Nanobody designs against the Bradyrhizobium proteic killer suppression protein

The target is the proteic killer suppression protein from Bradyrhizobium.

Target sequence: MIRNFKGKFAEPILQGRRVPKGFPANLAKVARRKLIMVDAATFLEALNSPPGNRLEALRGDLAGKHSIRINDQWRVVFRWTDAGPEDVEMIDYH

Starting nanobody, numbered sequentially along the chain: QVKLQESGGGLVQPGESLTLSCAVSVRISDLLFVGWYRQAPGKQREMVASIYSRGDIDYLDSVKGRFTVSRDNTKNTVKLQMNSLKPEDTAIYYCNAMLIRGREFYEYWGQGTQVTVSS

Predicted starting complex, target first:
């Protein structure tokens, strides 16, 4: 279960609310399904599937976080903890 | 293994209605989500309608008000009622579902059913 959100996109999209300005509206439904998977996961490795998630440990300024892909450009980024995912946000990652 | 089987596709005139059905081999209440995608020739596959485990429903904006997705937990079927069909609704329609089992997510797709709306 997601413990908290970062940025302005992830929480409204997970809740099915109006898409915030700055996020591609045509990706909102795909993004919502990805967020539902992050919320439902009880283990980090569950997010290795389906393979299109391309679960990845991030580096550099995002070290300690992971991502799964919404498409080739946008990702769901989060910190995995034993209590659930934290700082869940969507980032333009190109 | 979960199996999804679509039925109800066909050729119709603009303005007519069709009902698609998806038979699901597991209890629909065990699915994280279930719904419908479509793919027109030369286009990417797109979500049309999804029912989430909590009962929330999403629709593609262009079908809102014309299409209705529903589930029948007794018959283990998911239906897509398509009203006021337009030529741009012509596509192969796929049933899609997601299940969490053990430590993995499993995504399932049906074989697809063709919907053709004559121009």

All structures and binding changes described here are computational predictions, not experimental observations.

The first design makes the edit D58F in the binder's CDR2, where the aspartate forms salt bridges with target K29 and R32. It is predicted to weaken binding greatly, and the starting design remains the incumbent. No reliable bound structure emerges. A neutral ring probably cannot replace a negative charge between two basic side chains.

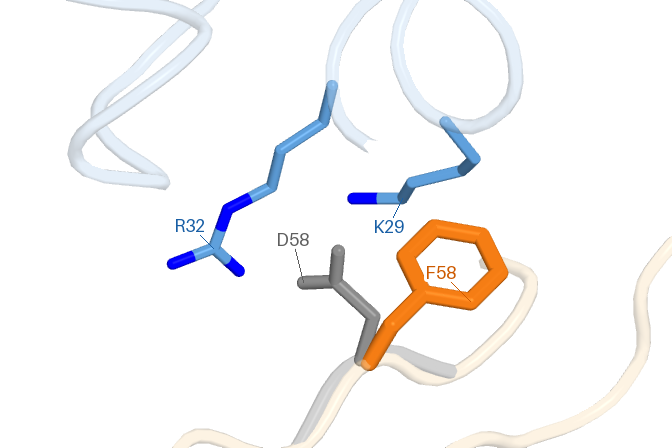
D58F overlaid on the incumbent's pose near target K29 and R32, with the old side chain gray, the new one orange and target residues blue. These views use one predicted model apiece and draw its polar contacts as dashes; the discussion ignores those that don't recur across predictions.

F105D changes a CDR3 ring that lies against target M37, A40, A41, A46 and L47, while its backbone hydrogen-bonds to target S49. Predicted binding weakens sharply, and the edit is dropped. The complex cannot be placed with confidence, likely because a small, charged side chain is a poor occupant of this nonpolar pocket.

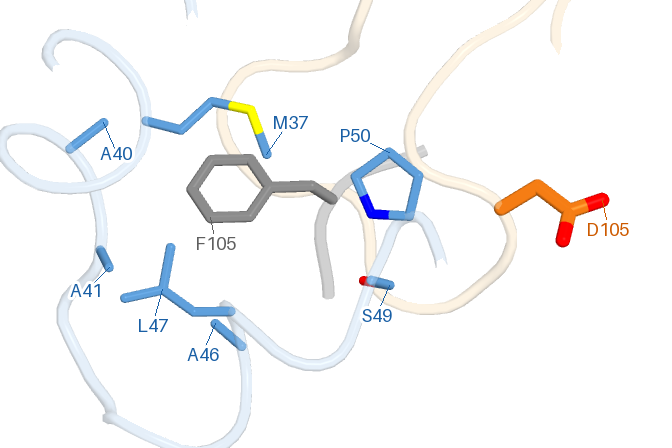
F105D overlaid on the incumbent's pose, with target M37, A40, A41, A46, L47, S49 and P50.

Y52F removes the hydroxyl from a CDR2 tyrosine resting on target R32 and I36. Binding is predicted to stay about the same, so the tyrosine stays. The phenylalanine keeps only the I36 contact, which suggests that the hydroxyl adds little.

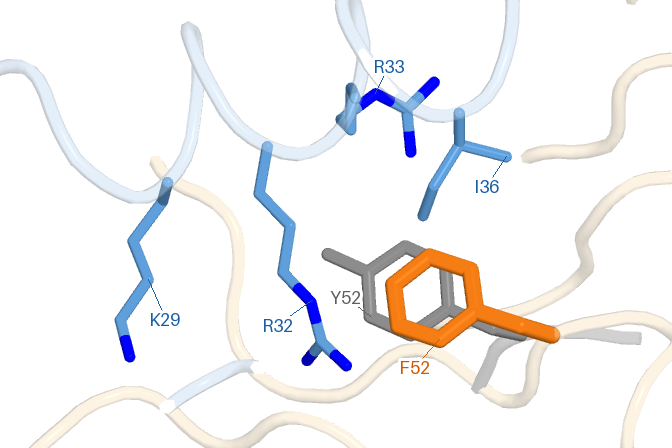
Y52F beside target K29, R32, R33 and I36.

D58G strips away the binder side chain that pairs with target K29 and R32. The prediction is much weaker binding, with no dependable pose, and the incumbent stands. Since both a bulky and a minimal replacement fare badly, the lost charge is the likeliest common cause.

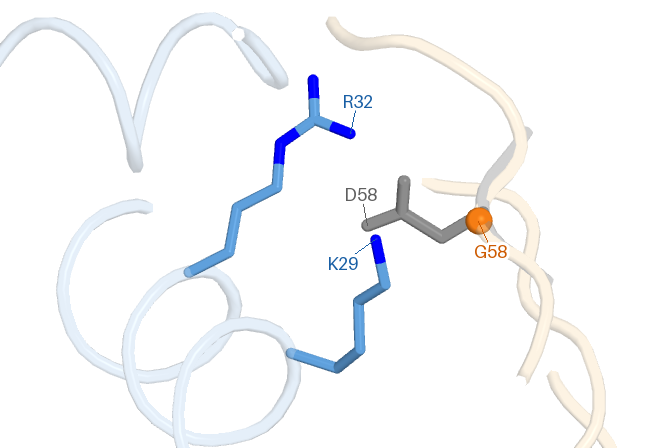
D58G overlaid on the incumbent's pose, with target K29 and R32.

S50K replaces a CDR2 serine that hydrogen-bonds to target R33. This design is predicted to weaken binding severely and is set aside. Its binding mode is uncertain, but a long, positive side chain would plausibly crowd and repel the arginine.

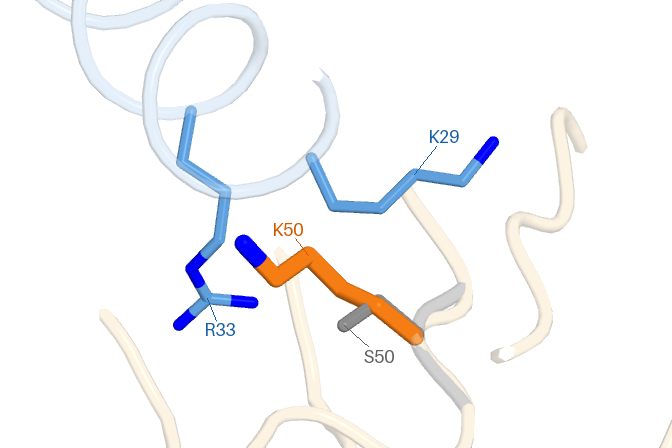
S50K overlaid on the incumbent's pose, with target K29 and R33.

E104Y alters a CDR3 glutamate that only grazes target A46 and S49. The edit is predicted to strengthen binding, and this design becomes the incumbent. The tyrosine lies against target F43. Binder R103 trades its salt bridge with target E45 for hydrogen bonds to the side chain and backbone of target T42, while binder D58 loses its bridge to K29 and binder F105 its contact with L47. The gain may come from the aromatic contact, from removing a negative charge near target E45, or from both.

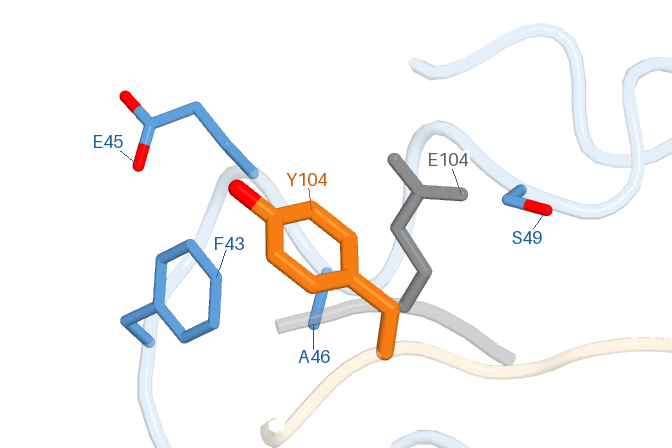
E104Y with target F43, E45, A46 and S49.

R103M replaces the CDR3 arginine that now hydrogen-bonds to target T42 and leans on F43. Weaker binding is predicted, so the arginine is retained. Methionine preserves the F43 contact but makes neither hydrogen bond, which points to a role for the arginine's polar tip.

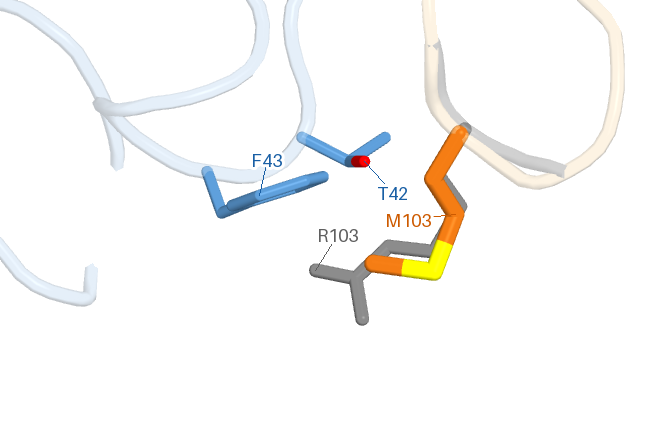
R103M with target T42 and F43.

L32W enlarges a CDR1 leucine that sits against target I36, M37 and A40. It is predicted to weaken binding substantially and is not kept. Tryptophan touches the same residues, while binder Y52 loses target R32 and binder D58 regains its bridge to K29. These contacts do not explain so large a drop, though the ring may be too bulky to sit comfortably on this helix.

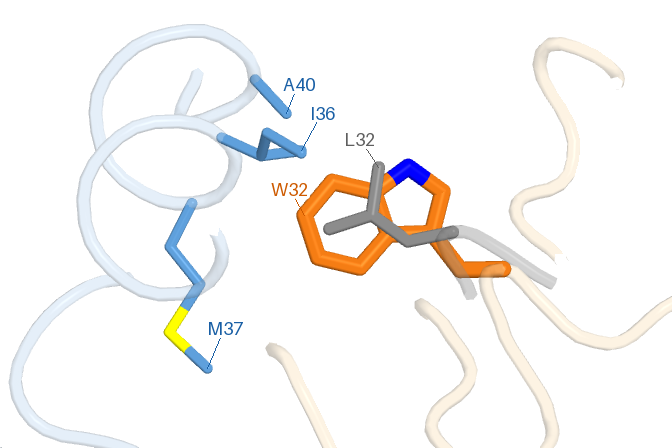
L32W with target I36, M37 and A40.

R103L puts a branched, nonpolar side chain in place of the binder arginine that contacts target T42 and F43. Predicted binding weakens, leaving the incumbent in place. Leucine still meets F43, and binder Y104 picks up target A46, but the hydrogen bonds to T42 are gone. As with methionine, nonpolar contact alone appears insufficient.

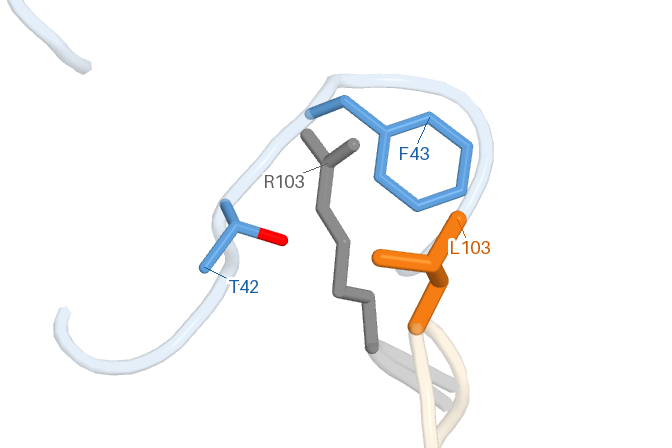
R103L with target T42 and F43.

F105K exchanges the binder ring lying among target M37, A40, A41 and A46 for a lysine. The design is predicted to bind far more weakly and is discarded. As with aspartate, no convincing pose is found, so the pocket seems to disfavor charge of either sign.

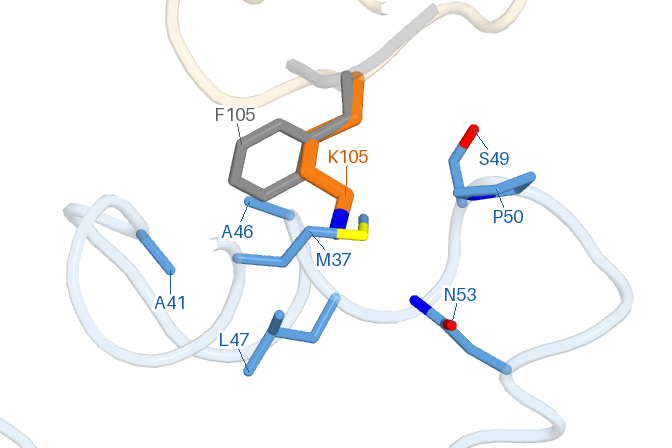
F105K overlaid on the incumbent's pose, with target M37, A41, A46, L47, S49, P50 and N53.

N96Q lengthens a CDR3 asparagine that hydrogen-bonds to target R33. Predicted binding is essentially unchanged, and the edit is not adopted. Glutamine makes no persistent contact with the target, so this hydrogen bond looks dispensable.

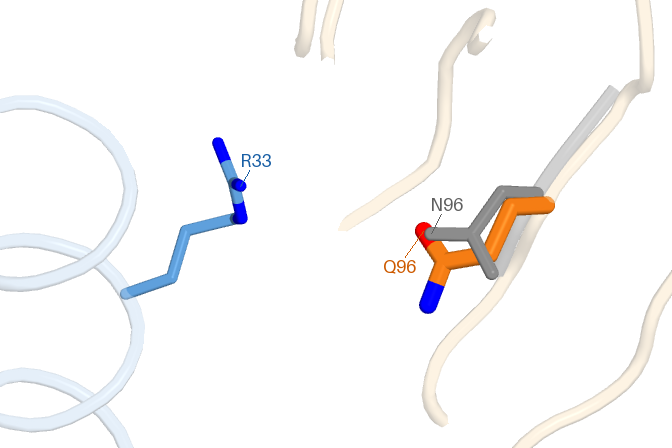
N96Q near target R33.

F105L substitutes an aliphatic side chain for the binder ring that contacts target M37, A40, A41 and A46. It is predicted to weaken binding greatly, and phenylalanine stays. Leucine keeps the backbone hydrogen bond to target S49 but otherwise reaches only M37. Binder L32 loses target I36 and M37, and binder R103 loses its bond to the T42 backbone, although binder I100 gains target A40. Being hydrophobic is apparently not enough, and the pocket probably needs the breadth of the ring.

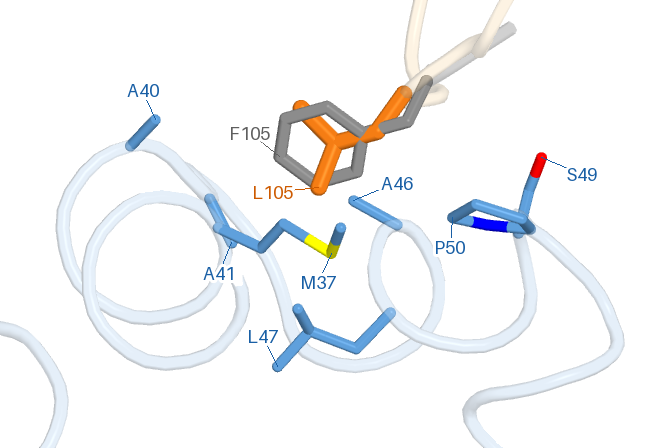
F105L with target M37, A40, A41, A46, L47, S49 and P50.

F105H places a smaller, more polar ring at the same binder position, where phenylalanine spans target M37, A40, A41 and A46. Binding is predicted to weaken, so the incumbent holds. Histidine retains A41, A46 and the backbone bond to S49 but loses M37 and A40, amid several contact shifts elsewhere. The loss is milder than with leucine, suggesting that a flat ring supplies part of what the pocket needs.

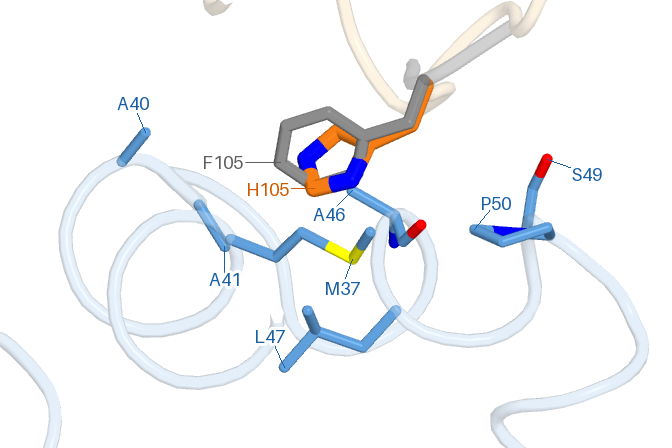
F105H with target M37, A40, A41, A46, L47, S49 and P50.

N96R swaps the binder asparagine bonded to target R33 for an arginine. Much weaker binding is predicted, and the edit is dropped. No trustworthy complex is obtained. Because glutamine gives up the hydrogen bond at no evident cost, the likely problem is added positive charge and bulk beside R33, as with S50K.

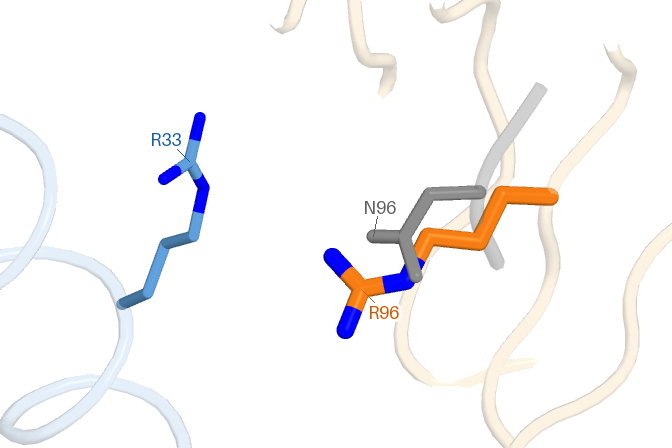
N96R overlaid on the incumbent's pose, with target R33.

F33W enlarges a CDR1 ring whose only target contact is R33. This is predicted to strengthen binding, and the new incumbent carries F33W+E104Y. Tryptophan keeps R33 and extends to target I36 and M37, probably covering more of the helix's nonpolar face. Unlike neighboring binder position 32, this position gains partners from the larger ring.

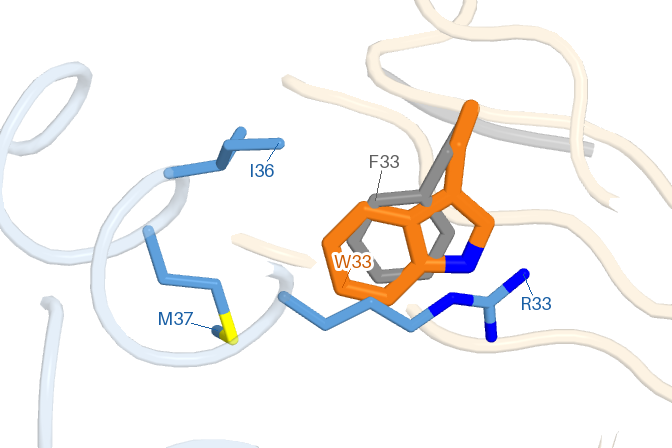
F33W with target R33, I36 and M37.

N96D gives a negative charge to the binder residue that hydrogen-bonds to target R33. The prediction shows no real change in binding, so asparagine remains. Aspartate does form a salt bridge with R33, but the cost of drawing a charged group out of water may cancel the benefit.

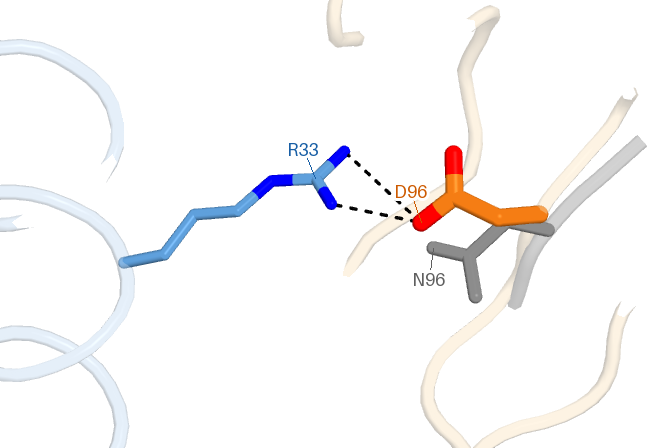
N96D with target R33.

Y104R replaces the CDR3 tyrosine resting on target F43. Binding is predicted to strengthen, making F33W+E104R, relative to the start, the incumbent. The new arginine only brushes target A46 and S49, and the main changes are next door. Binder R103 gives up target T42, lies against E45, restores its salt bridge there and forms a backbone-to-backbone hydrogen bond with A46. Binder M98 loses target M37. The benefit therefore looks indirect, perhaps through better seating of the loop. The progression from glutamate to tyrosine to arginine also fits a preference for more positive charge near target E45.

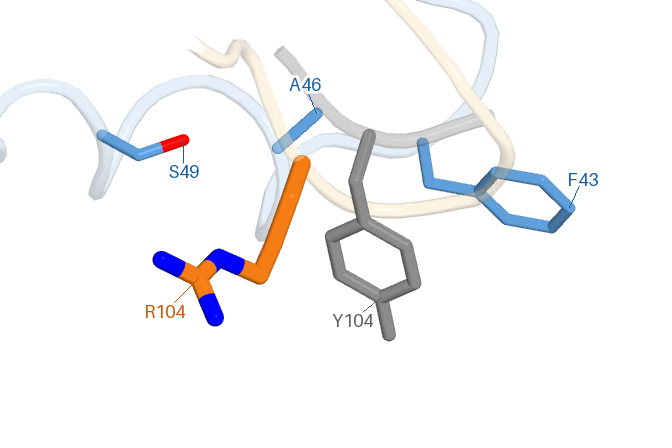
Y104R with target F43, A46 and S49.

L32I moves the branch point of the CDR1 side chain that contacts target I36, M37 and A40. Predicted binding holds about level, and leucine is kept. Isoleucine makes only glancing contact with I36 and A40. Together with the tryptophan result, this suggests that modest size matters more here than close packing.

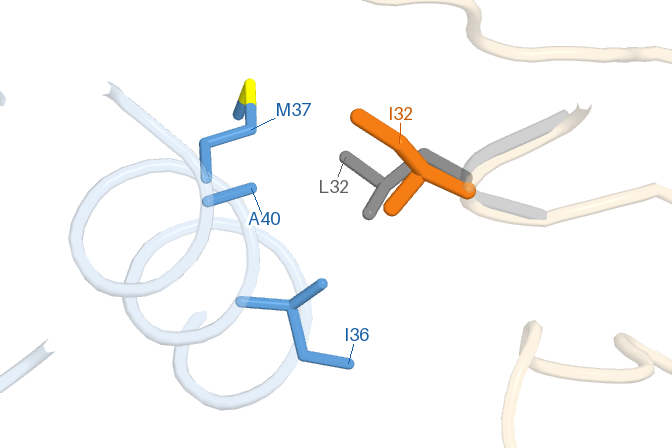
L32I with target I36, M37 and A40.

F105H is now tried on the current incumbent, whose phenylalanine contacts target M37, A40, A41, A46, L47 and S49. It is predicted to weaken binding sharply, more than it did earlier, and is not carried forward. Histidine touches M37, A46 and S49 and hydrogen-bonds to the backbones of the latter two, but loses A40, A41 and L47. Binder I100 gains target A40, while binder D58 no longer lies against R32. The extra hydrogen bonds apparently cannot replace nonpolar packing, and the larger penalty may reflect how fully phenylalanine fills the pocket in this incumbent.

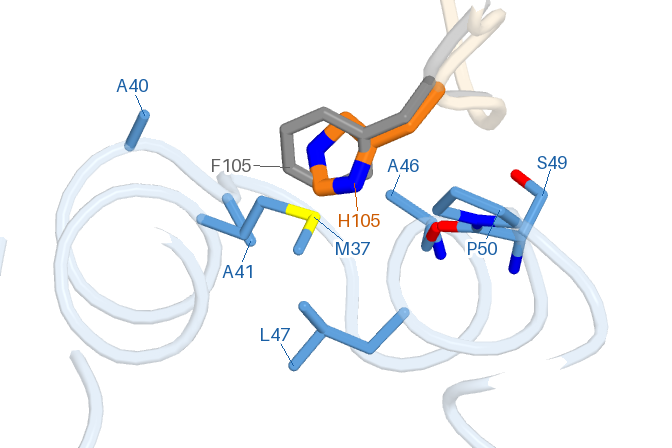
F105H in the later incumbent, with target M37, A40, A41, A46, L47, S49 and P50.

The best design overall is F33W+E104R. It has a confidently modelled interface and is predicted to bind much more strongly than the starting nanobody.

Its sequence is: QVKLQESGGGLVQPGESLTLSCAVSVRISDLLWVGWYRQAPGKQREMVASIYSRGDIDYLDSVKGRFTVSRDNTKNTVKLQMNSLKPEDTAIYYCNAMLIRGRRFYEYWGQGTQVTVSS

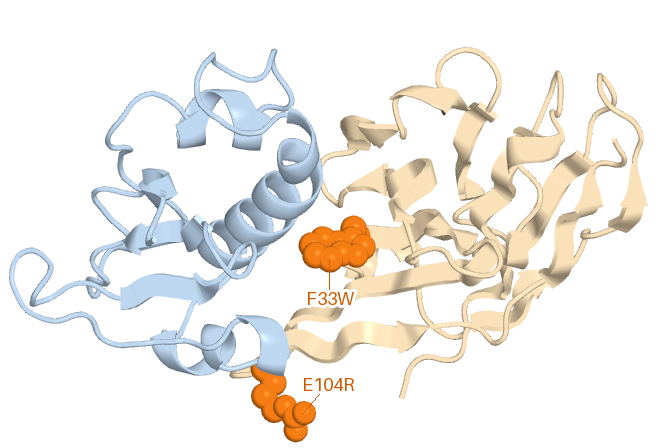
The final complex, with the target pale blue, the binder pale orange and the side chains changed by F33W+E104R as orange spheres.

The predictions favor a binder that keeps phenylalanine at position 105, filling the target pocket formed by M37, A40, A41, A46, L47 and S49. Charged, aliphatic and polar aromatic replacements all weaken predicted binding. Next to it, they favor arginine at binder position 103, reaching target F43 and E45, over a nonpolar side chain, and arginine over tyrosine or glutamate at 104. On the target helix bearing R33, I36 and M37, they favor tryptophan at binder position 33 but a medium aliphatic residue at 32, where tryptophan is best avoided.

For the target's basic stretch of K29, R32 and R33, the predictions favor keeping aspartate at binder position 58 and avoiding long, positive side chains at 50 and 96. Binder position 96 otherwise accepts asparagine, glutamine or aspartate, and 52 accepts tyrosine or phenylalanine. Binder Y37, M47, D56 and Y59 also meet this stretch, and binder M98 meets target P50, but their preferences remain untested.